Q: The target is a bacterial minor tail protein: MSNIKIKDPQALKDYVIEWEDWLDGDTIATSTWTAPAGITVENESSTQTTATIWLSGGTLGAEYALVNHIITAAGREQDQTLTIRIRSR

The starting antibody Fv, numbered sequentially along each chain, is: VH: QVQLQESGPGLVKPSQTLSLTCSFSGFSLSDDDFEVGWIRQPSGKGLEWLAHIDSDDLTDYNPSLKSRLTISKDTSKNQVSLKITSVTAADTAVYFCAHRSGDSSYRYYWGQGTLVTVSS VL: DIQMTQSTSSLSASVGDRVTITCRASQSVNGALNWYQQKPGKAVKLLIYYANNLNSGVPSRFSGSGSGTDYTLTISSLQQEDFATYFCQQIYVMVYTFGQGTKLEIK

The predicted pose of the binder on its target:
Amino acid sequence: MSNIKIKDPQALKDYVIEWEDWLDGDTIATSTWTAPAGITVENESSTQTTATIWLSGGTLGAEYALVNHIITAAGREQDQTLTIRIRSR
Amino acid sequence: QVQLQESGPGLVKPSQTLSLTCSFSGFSLSDDDFEVGWIRQPSGKGLEWLAHIDSDDLTDYNPSLKSRLTISKDTSKNQVSLKITSVTAADTAVYFCAHRSGDSSYRYYWGQGTLVTVSS
Amino acid sequence: DIQMTQSTSSLSASVGDRVTITCRASQSVNGALNWYQQKPGKAVKLLIYYANNLNSGVPSRFSGSGSGTDYTLTISSLQQEDFATYFCQQIYVMVYTFGQGTKLEIK
């Protein structure tokens, strides 16, 4: 699954990171997101194997690195990055 | 480990179309998530980003060159191609392809580059 | 376009020196900045990605720092193999522009 995604500047849209392959039978205990300036985080949620973020805004032509940090039930920690490219597509 | 190799014509005459190919080993265009881009470096000058294409066929082009550029992929040959139409001497450069994993880590791995000379 | 400026085009240093190379953007690039090493006849090598992350296989004497418009590549103890040209690139907003390079030479 590609973690490089497109967003129209006017859209409010959700994006999902699927952690199942990395988890290898483990589960997400906590999920946090870190966003750079210039894009708005409207909501965050997670399941046992997925992390979701809702985004609005962003400058046309720019890209934003959204970092998802998880702590698992077994006590492991890992980051994954969602890249959001702002385009009128 | 991903390996990239550029292939090009070496010499191209003005007004013709320059065709470049990037070939890969250690990863598959049909199976893996990726982004492949093209960068060039004219002799004694800086690097210039040209275009990229990803595993979902999303493309971006340098706007100053967009009318002359076409990037495409051929998953059956495991290749990415760049075409530049109506070349002039200003298109003489070393051309590089570069790969970025779909994990969005900003880690780019470059090929060795191939020299293209535009001359009558 | 965001202009990337490396104010020093050539820098002389000796093996063992601490070296810093700077890169300034014409507007903020939000940390989306890579550092590369280029030697004649060789592929361009990624050193630092996203301002301060050391790429796999790159010696720990290399480090990156900075934010907003001002970024720095540091080599803590220069080795013979480090004499090369170093480029920054912003990957924040298209067009993805490069600095003009800083050539690091033997003193």

A: All structures and effects here come from a structure prediction model, so real binding may differ.

Q: What do heavy-chain aspartate 33 to alanine and serine 55 to glycine do?

A: They are predicted to be tolerated, and the start remains the current lead. Alanine still rests against target Ser2 but loses aspartate's hydrogen bond to that backbone and its contact with target Met1. Heavy-chain Ser55 only grazes the target, so glycine has little to lose.

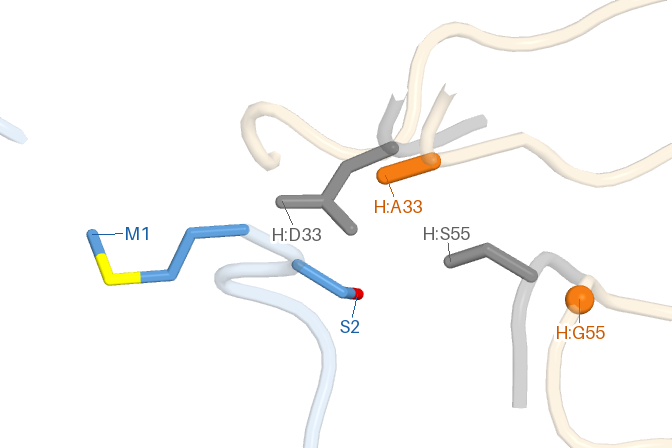
Heavy-chain aspartate 33 to alanine and serine 55 to glycine, with old side chains gray, new ones orange, and target Met1 and Ser2 blue. Only one of the repeated predictions is pictured each time, with dashes for its possible hydrogen bonds; the text counts only contacts that most of the models share.

Q: And heavy-chain aspartate 60 to tyrosine with light-chain tyrosine 92 to histidine?

A: Predicted binding is far weaker, with no reliable placement of the antibody. The aspartate forms salt bridges with target Arg87 and Arg89, and the original tyrosine lies against target Ala62 and Tyr64. Losing the charge or shrinking the ring could be responsible.

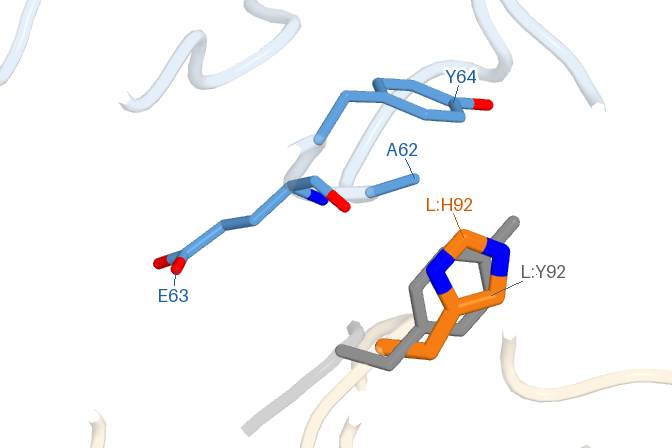
Light-chain tyrosine 92 to histidine, beside target Ala62, Glu63 and Tyr64.

Q: What about heavy-chain arginine 100 to asparagine?

A: The modelled interaction gets much weaker, and its geometry becomes uncertain. Arginine pairs with target Glu63 and hydrogen-bonds to Thr83, despite the target's positive Arg85 nearby. Asparagine may be too short to span this site.

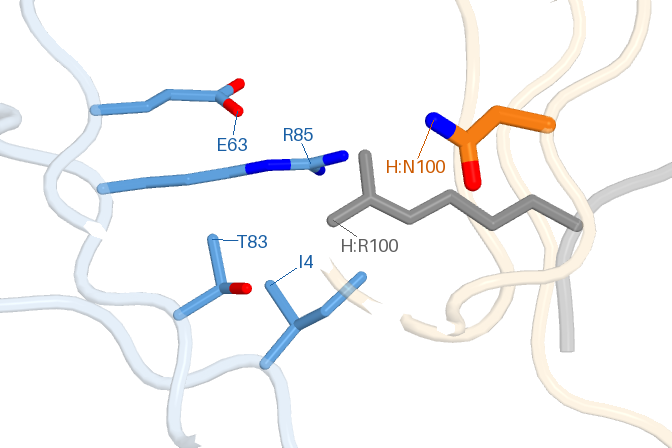
Heavy-chain arginine 100 to asparagine, near target Glu63, Thr83 and Arg85.

Q: How do heavy-chain histidine 52 to glutamate and serine 104 to histidine fare?

A: They are predicted to be very damaging, leaving no dependable pose. The original histidine hydrogen-bonds to target Arg85, and the serine brushes target Thr81. Glutamate could suit an arginine, so crowding at 104 is plausible, but neither mutation is isolated.

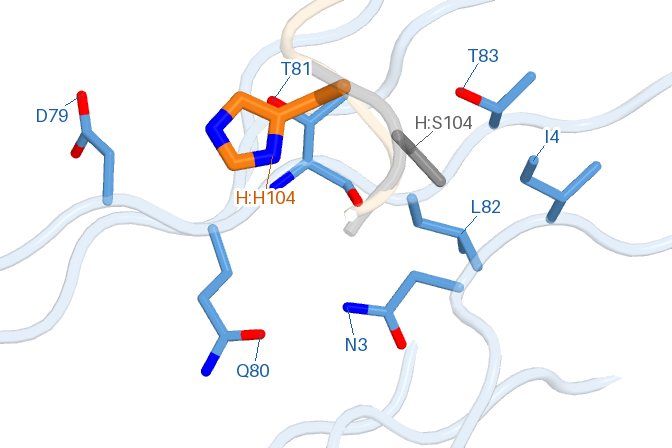
Heavy-chain serine 104 to histidine, overlaid on the current lead's pose near target Asn3, Thr81 and Thr83.

Q: And heavy-chain tyrosine 108 to glutamate?

A: This design is predicted to bind more weakly. Tyrosine only skims target Arg85, and although an acid might pair with it, the model cannot settle on a pose. The contacts don't explain the loss.

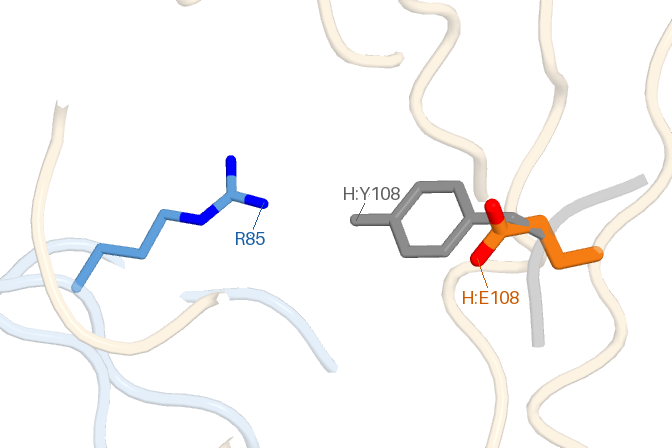
Heavy-chain tyrosine 108 to glutamate, beside target Arg85.

Q: What happens with heavy-chain aspartate 33 to glycine?

A: Predicted binding is about the same, so the current lead stays. Glycine hardly reaches target Ser2 and gives up aspartate's hydrogen bond there. As with alanine, this suggests the side chain is dispensable.

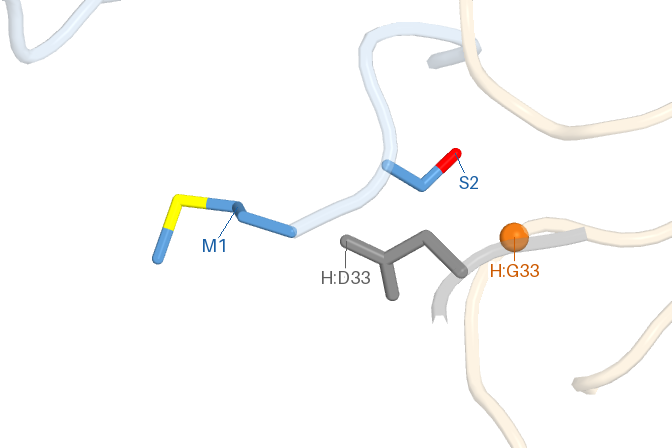
Heavy-chain aspartate 33 to glycine, near target Met1 and Ser2.

Q: And heavy-chain aspartate 33 to threonine with light-chain asparagine 30 to phenylalanine?

A: Predicted binding is much weaker, and the new contacts are uncertain. Phenylalanine adds bulk and cannot make asparagine's hydrogen bond to the target Ala37 backbone. That seems the likelier cause, though branched threonine may also fit poorly beside target Ser2.

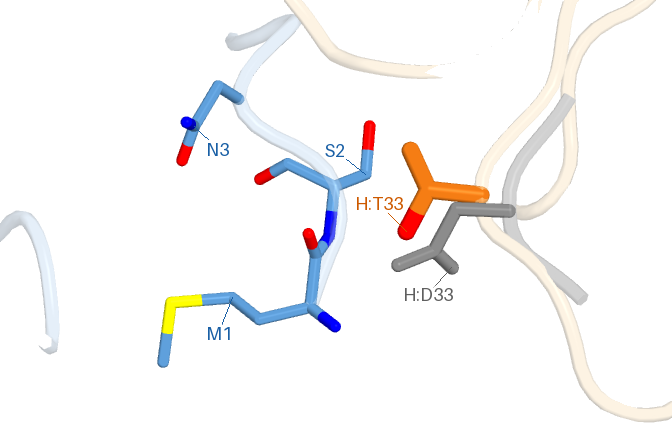
Heavy-chain aspartate 33 to threonine, overlaid on the current lead's pose near target Met1, Ser2 and Asn3.

Q: What of heavy-chain leucine 58 to threonine with light-chain valine 93 to leucine?

A: The design is predicted to bind more tightly and becomes the current lead. Threonine gives up leucine's contact with target Ile6, while light-chain Leu93 sits against target Gly61 and Ala62, as valine does. It may fill that spot better, but hydrogen bonds disappear elsewhere, and the contacts leave the gain unexplained.

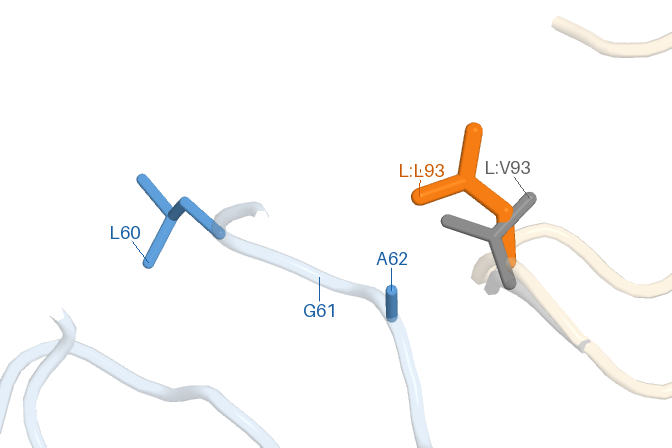
Light-chain valine 93 to leucine, beside target Leu60, Gly61 and Ala62.

Q: From there, what does heavy-chain serine 104 to leucine do?

A: The modelled interaction gets far weaker. In the current lead, serine hydrogen-bonds to the target backbone at Asn3, Thr81 and Thr83. Leucine touches target Asn3, Ile4 and Thr83 but has no hydroxyl, and heavy-chain Gly102 loses its backbone bond to target Asn3. The site seems to need something small and polar.

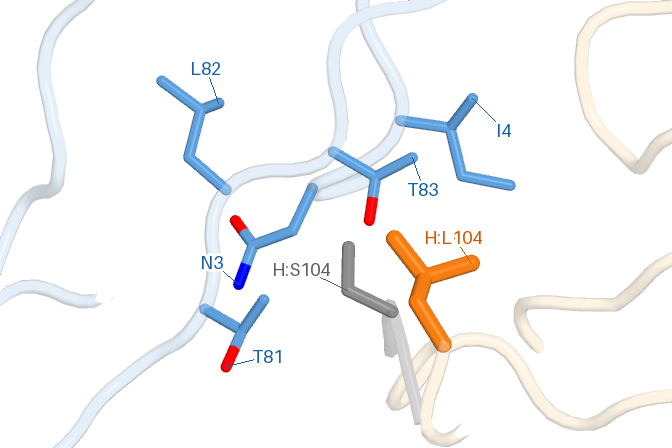
Heavy-chain serine 104 to leucine, among target Asn3, Ile4, Thr81 and Thr83.

Q: And heavy-chain arginine 100 to glycine with light-chain tyrosine 50 to leucine?

A: The pair is predicted to be severely damaging, with no trustworthy pose. It removes arginine's salt bridge to target Glu63 and the ring covering target Ala65. The earlier asparagine result suggests that losing arginine could suffice.

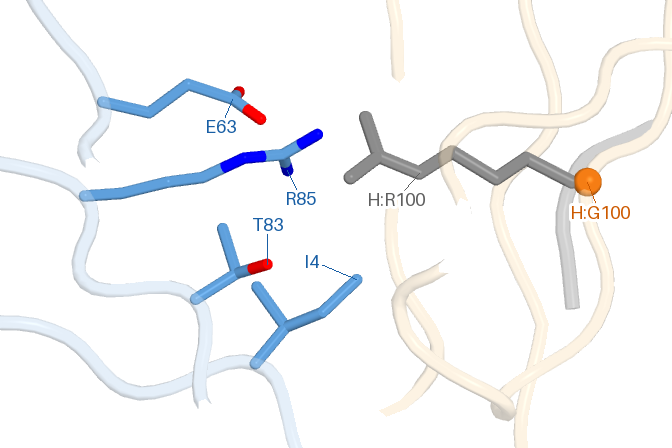
Heavy-chain arginine 100 to glycine, overlaid on the current lead's pose near target Glu63, Thr83 and Arg85.

Q: How about heavy-chain glycine 102 to leucine and tyrosine 108 to valine?

A: Predicted binding is far weaker, and the antibody's position is unclear. Glycine bonds backbone to backbone with target Asn3, an approach leucine might obstruct. Replacing the tyrosine near target Arg85 may contribute too.

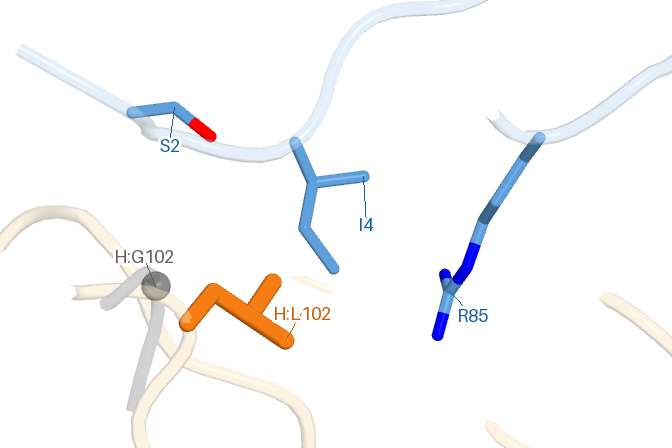
Heavy-chain glycine 102 to leucine, near target Ser2, Ile4 and Arg85.

Q: What follows from light-chain methionine 94 to threonine?

A: This design is predicted to bind much more weakly and cannot be placed reliably. Methionine's backbone hydrogen-bonds to that of target Gly61. Threonine branches close to the backbone and might distort that pairing.

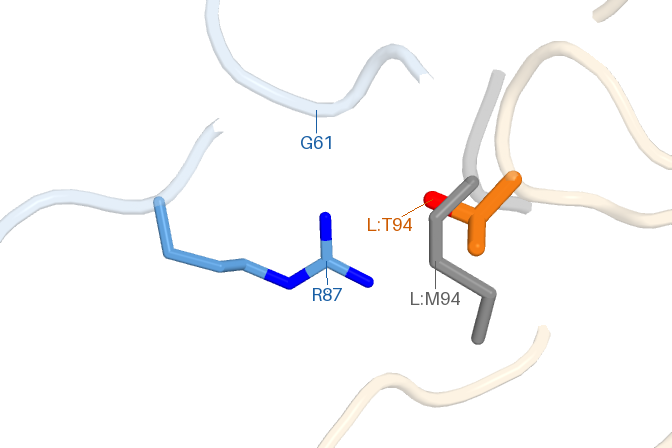
Light-chain methionine 94 to threonine, beside target Gly61 and Arg87.

Q: And heavy-chain serine 105 to leucine?

A: Predicted binding is far stronger, making this the current lead. Serine has no lasting contact, whereas leucine lightly touches target Ala65, Val67 and Thr81, plausibly shielding a largely nonpolar strand surface. Elsewhere, heavy-chain His52 regains a hydrogen bond to target Arg85. Heavy-chain Arg100 loses its salt bridge to target Glu63, so that bridge appears not to be essential.

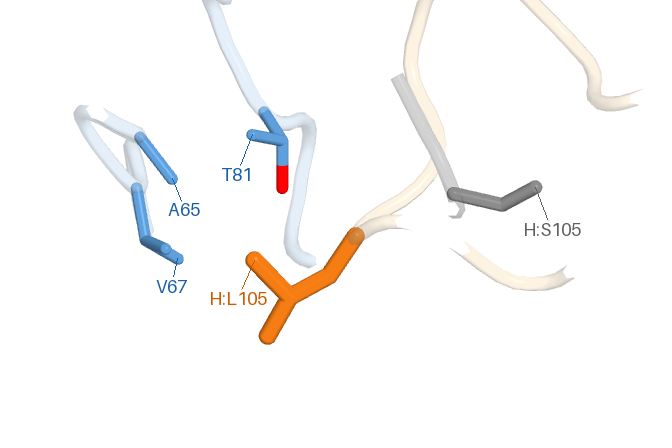
Heavy-chain serine 105 to leucine, near target Ala65, Val67 and Thr81.

Q: What about heavy-chain aspartate 33 to asparagine and leucine 105 to isoleucine?

A: The modelled interaction gets much weaker. Asparagine keeps the bond to the target Asn3 backbone but loses the one to Ser2. Isoleucine leans on target Thr81 rather than Ala65 and Val67. Since position 33 accepts alanine and glycine in earlier designs, isoleucine's shape is the likelier cause, though unproven.

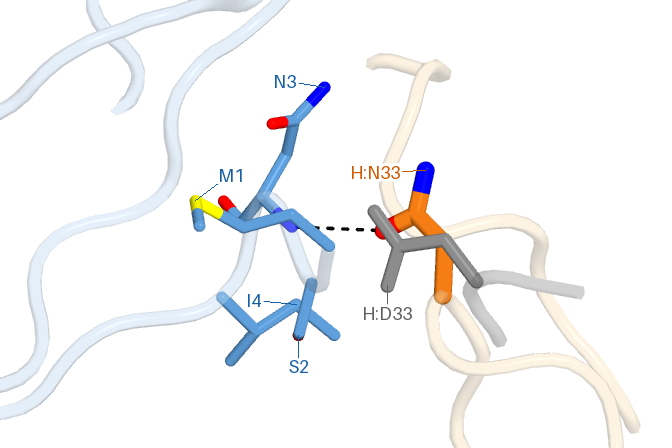
Heavy-chain aspartate 33 to asparagine, beside target Met1, Ser2 and Asn3.

Q: And heavy-chain aspartate 60 to valine with tyrosine 106 to leucine?

A: Together they are predicted to be highly damaging, and no convincing pose emerges. Aspartate pairs with target Arg87, and tyrosine hydrogen-bonds to target Glu63. Neither nonpolar replacement can do the same, so either could be at fault.

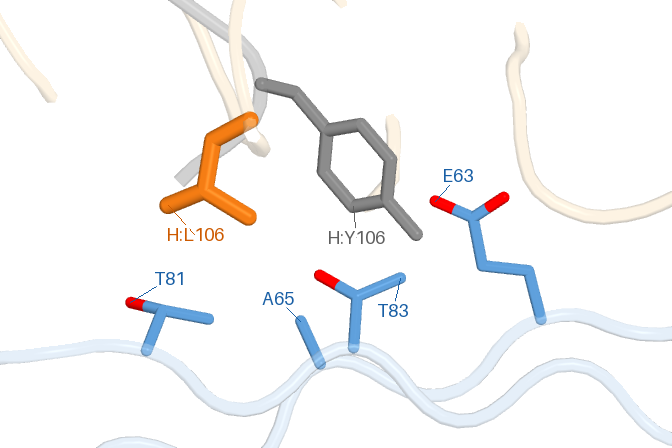
Heavy-chain tyrosine 106 to leucine, near target Glu63 and Ala65.

Q: How do heavy-chain threonine 58 to lysine and light-chain methionine 94 to leucine fare?

A: They are predicted to be advantageous, and both join the current lead. Threonine by now touches target Ile6; lysine keeps that contact and adds a hydrogen bond to the target Ile4 backbone. Leucine restores the backbone bond to target Gly61, which methionine has lost in the preceding lead. Either mutation could account for the gain.

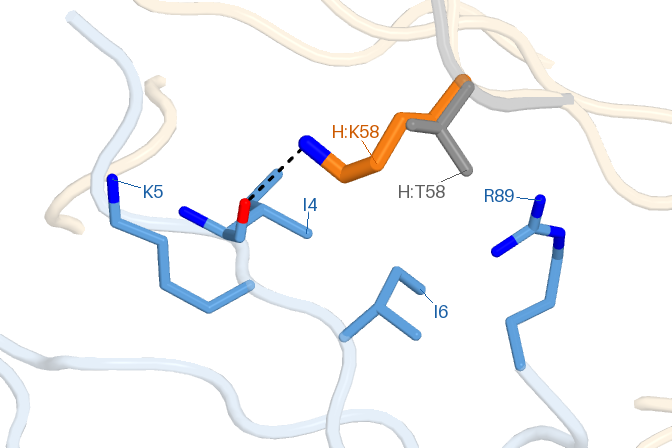
Heavy-chain threonine 58 to lysine, beside target Ile4, Lys5 and Ile6.

Q: What of heavy-chain phenylalanine 34 to arginine with light-chain asparagine 30 to serine?

A: Predicted binding is much weaker, with the pose in doubt. Phenylalanine scarcely meets target Ile4 but may support its own loop in a way charged arginine cannot. Serine may be too short for asparagine's bond to the target Ala37 backbone.

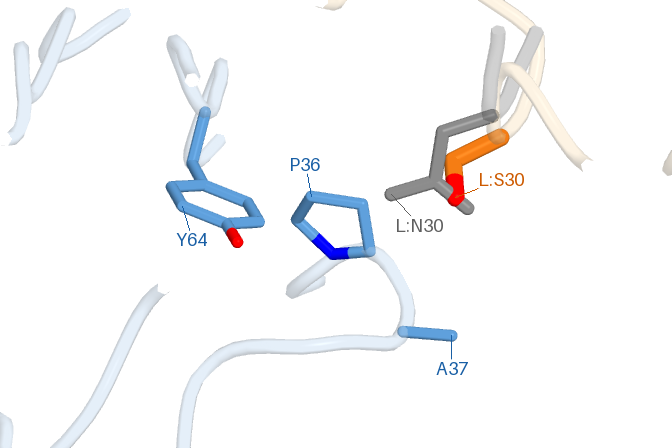
Light-chain asparagine 30 to serine, near target Pro36, Ala37 and Tyr64.

Q: And light-chain tyrosine 92 to phenylalanine?

A: The modelled interaction is essentially unchanged, and the current lead keeps tyrosine. Phenylalanine preserves the packing against target Ala62 and Tyr64 and the backbone bond to target Glu63. It loses the hydrogen bond to target Tyr64, which apparently matters little.

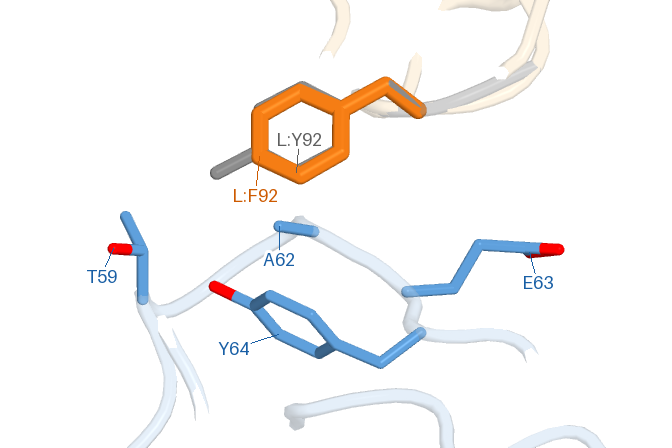
Light-chain tyrosine 92 to phenylalanine, beside target Ala62, Glu63 and Tyr64.

Q: Which design ranks highest overall?

A: The one with heavy-chain Lys58 and Leu105 and light-chain Leu93 and Leu94. It has a confidently modelled interface and is predicted to bind far more tightly than the start: VH: QVQLQESGPGLVKPSQTLSLTCSFSGFSLSDDDFEVGWIRQPSGKGLEWLAHIDSDDKTDYNPSLKSRLTISKDTSKNQVSLKITSVTAADTAVYFCAHRSGDSLYRYYWGQGTLVTVSS VL: DIQMTQSTSSLSASVGDRVTITCRASQSVNGALNWYQQKPGKAVKLLIYYANNLNSGVPSRFSGSGSGTDYTLTISSLQQEDFATYFCQQIYLLVYTFGQGTKLEIK

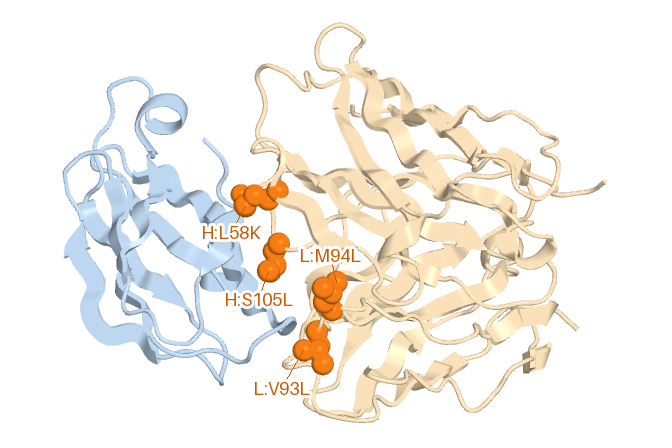
The whole final complex, with the target pale blue, the binder pale orange and side chains that differ from the start as orange spheres.

Q: What does this target want from a binder?

A: Most clearly, the predictions favor a particular pattern in the third heavy-chain loop: long arginine at 100, small polar serine at 104, and hydrophobic leucine at 105 against target Val67. Around it, heavy-chain Glu35 and Asp60 pair with target Arg85 and Arg87, while heavy-chain Tyr106 and light-chain Tyr96 hydrogen-bond to target Glu63.

Along target Gly61 to Tyr64, they favor backbone pairing, with an aromatic ring at light-chain 92. Leucines at light-chain 93 and 94 and lysine at heavy-chain 58 also fit, though their support comes only from paired mutations.

They disfavor shortening heavy-chain Arg100, bulk at heavy-chain 104, glutamate at heavy-chain 108 and threonine at light-chain 94. Less certainly, they argue against replacing heavy-chain Asp60 or Gly102, or light-chain Asn30.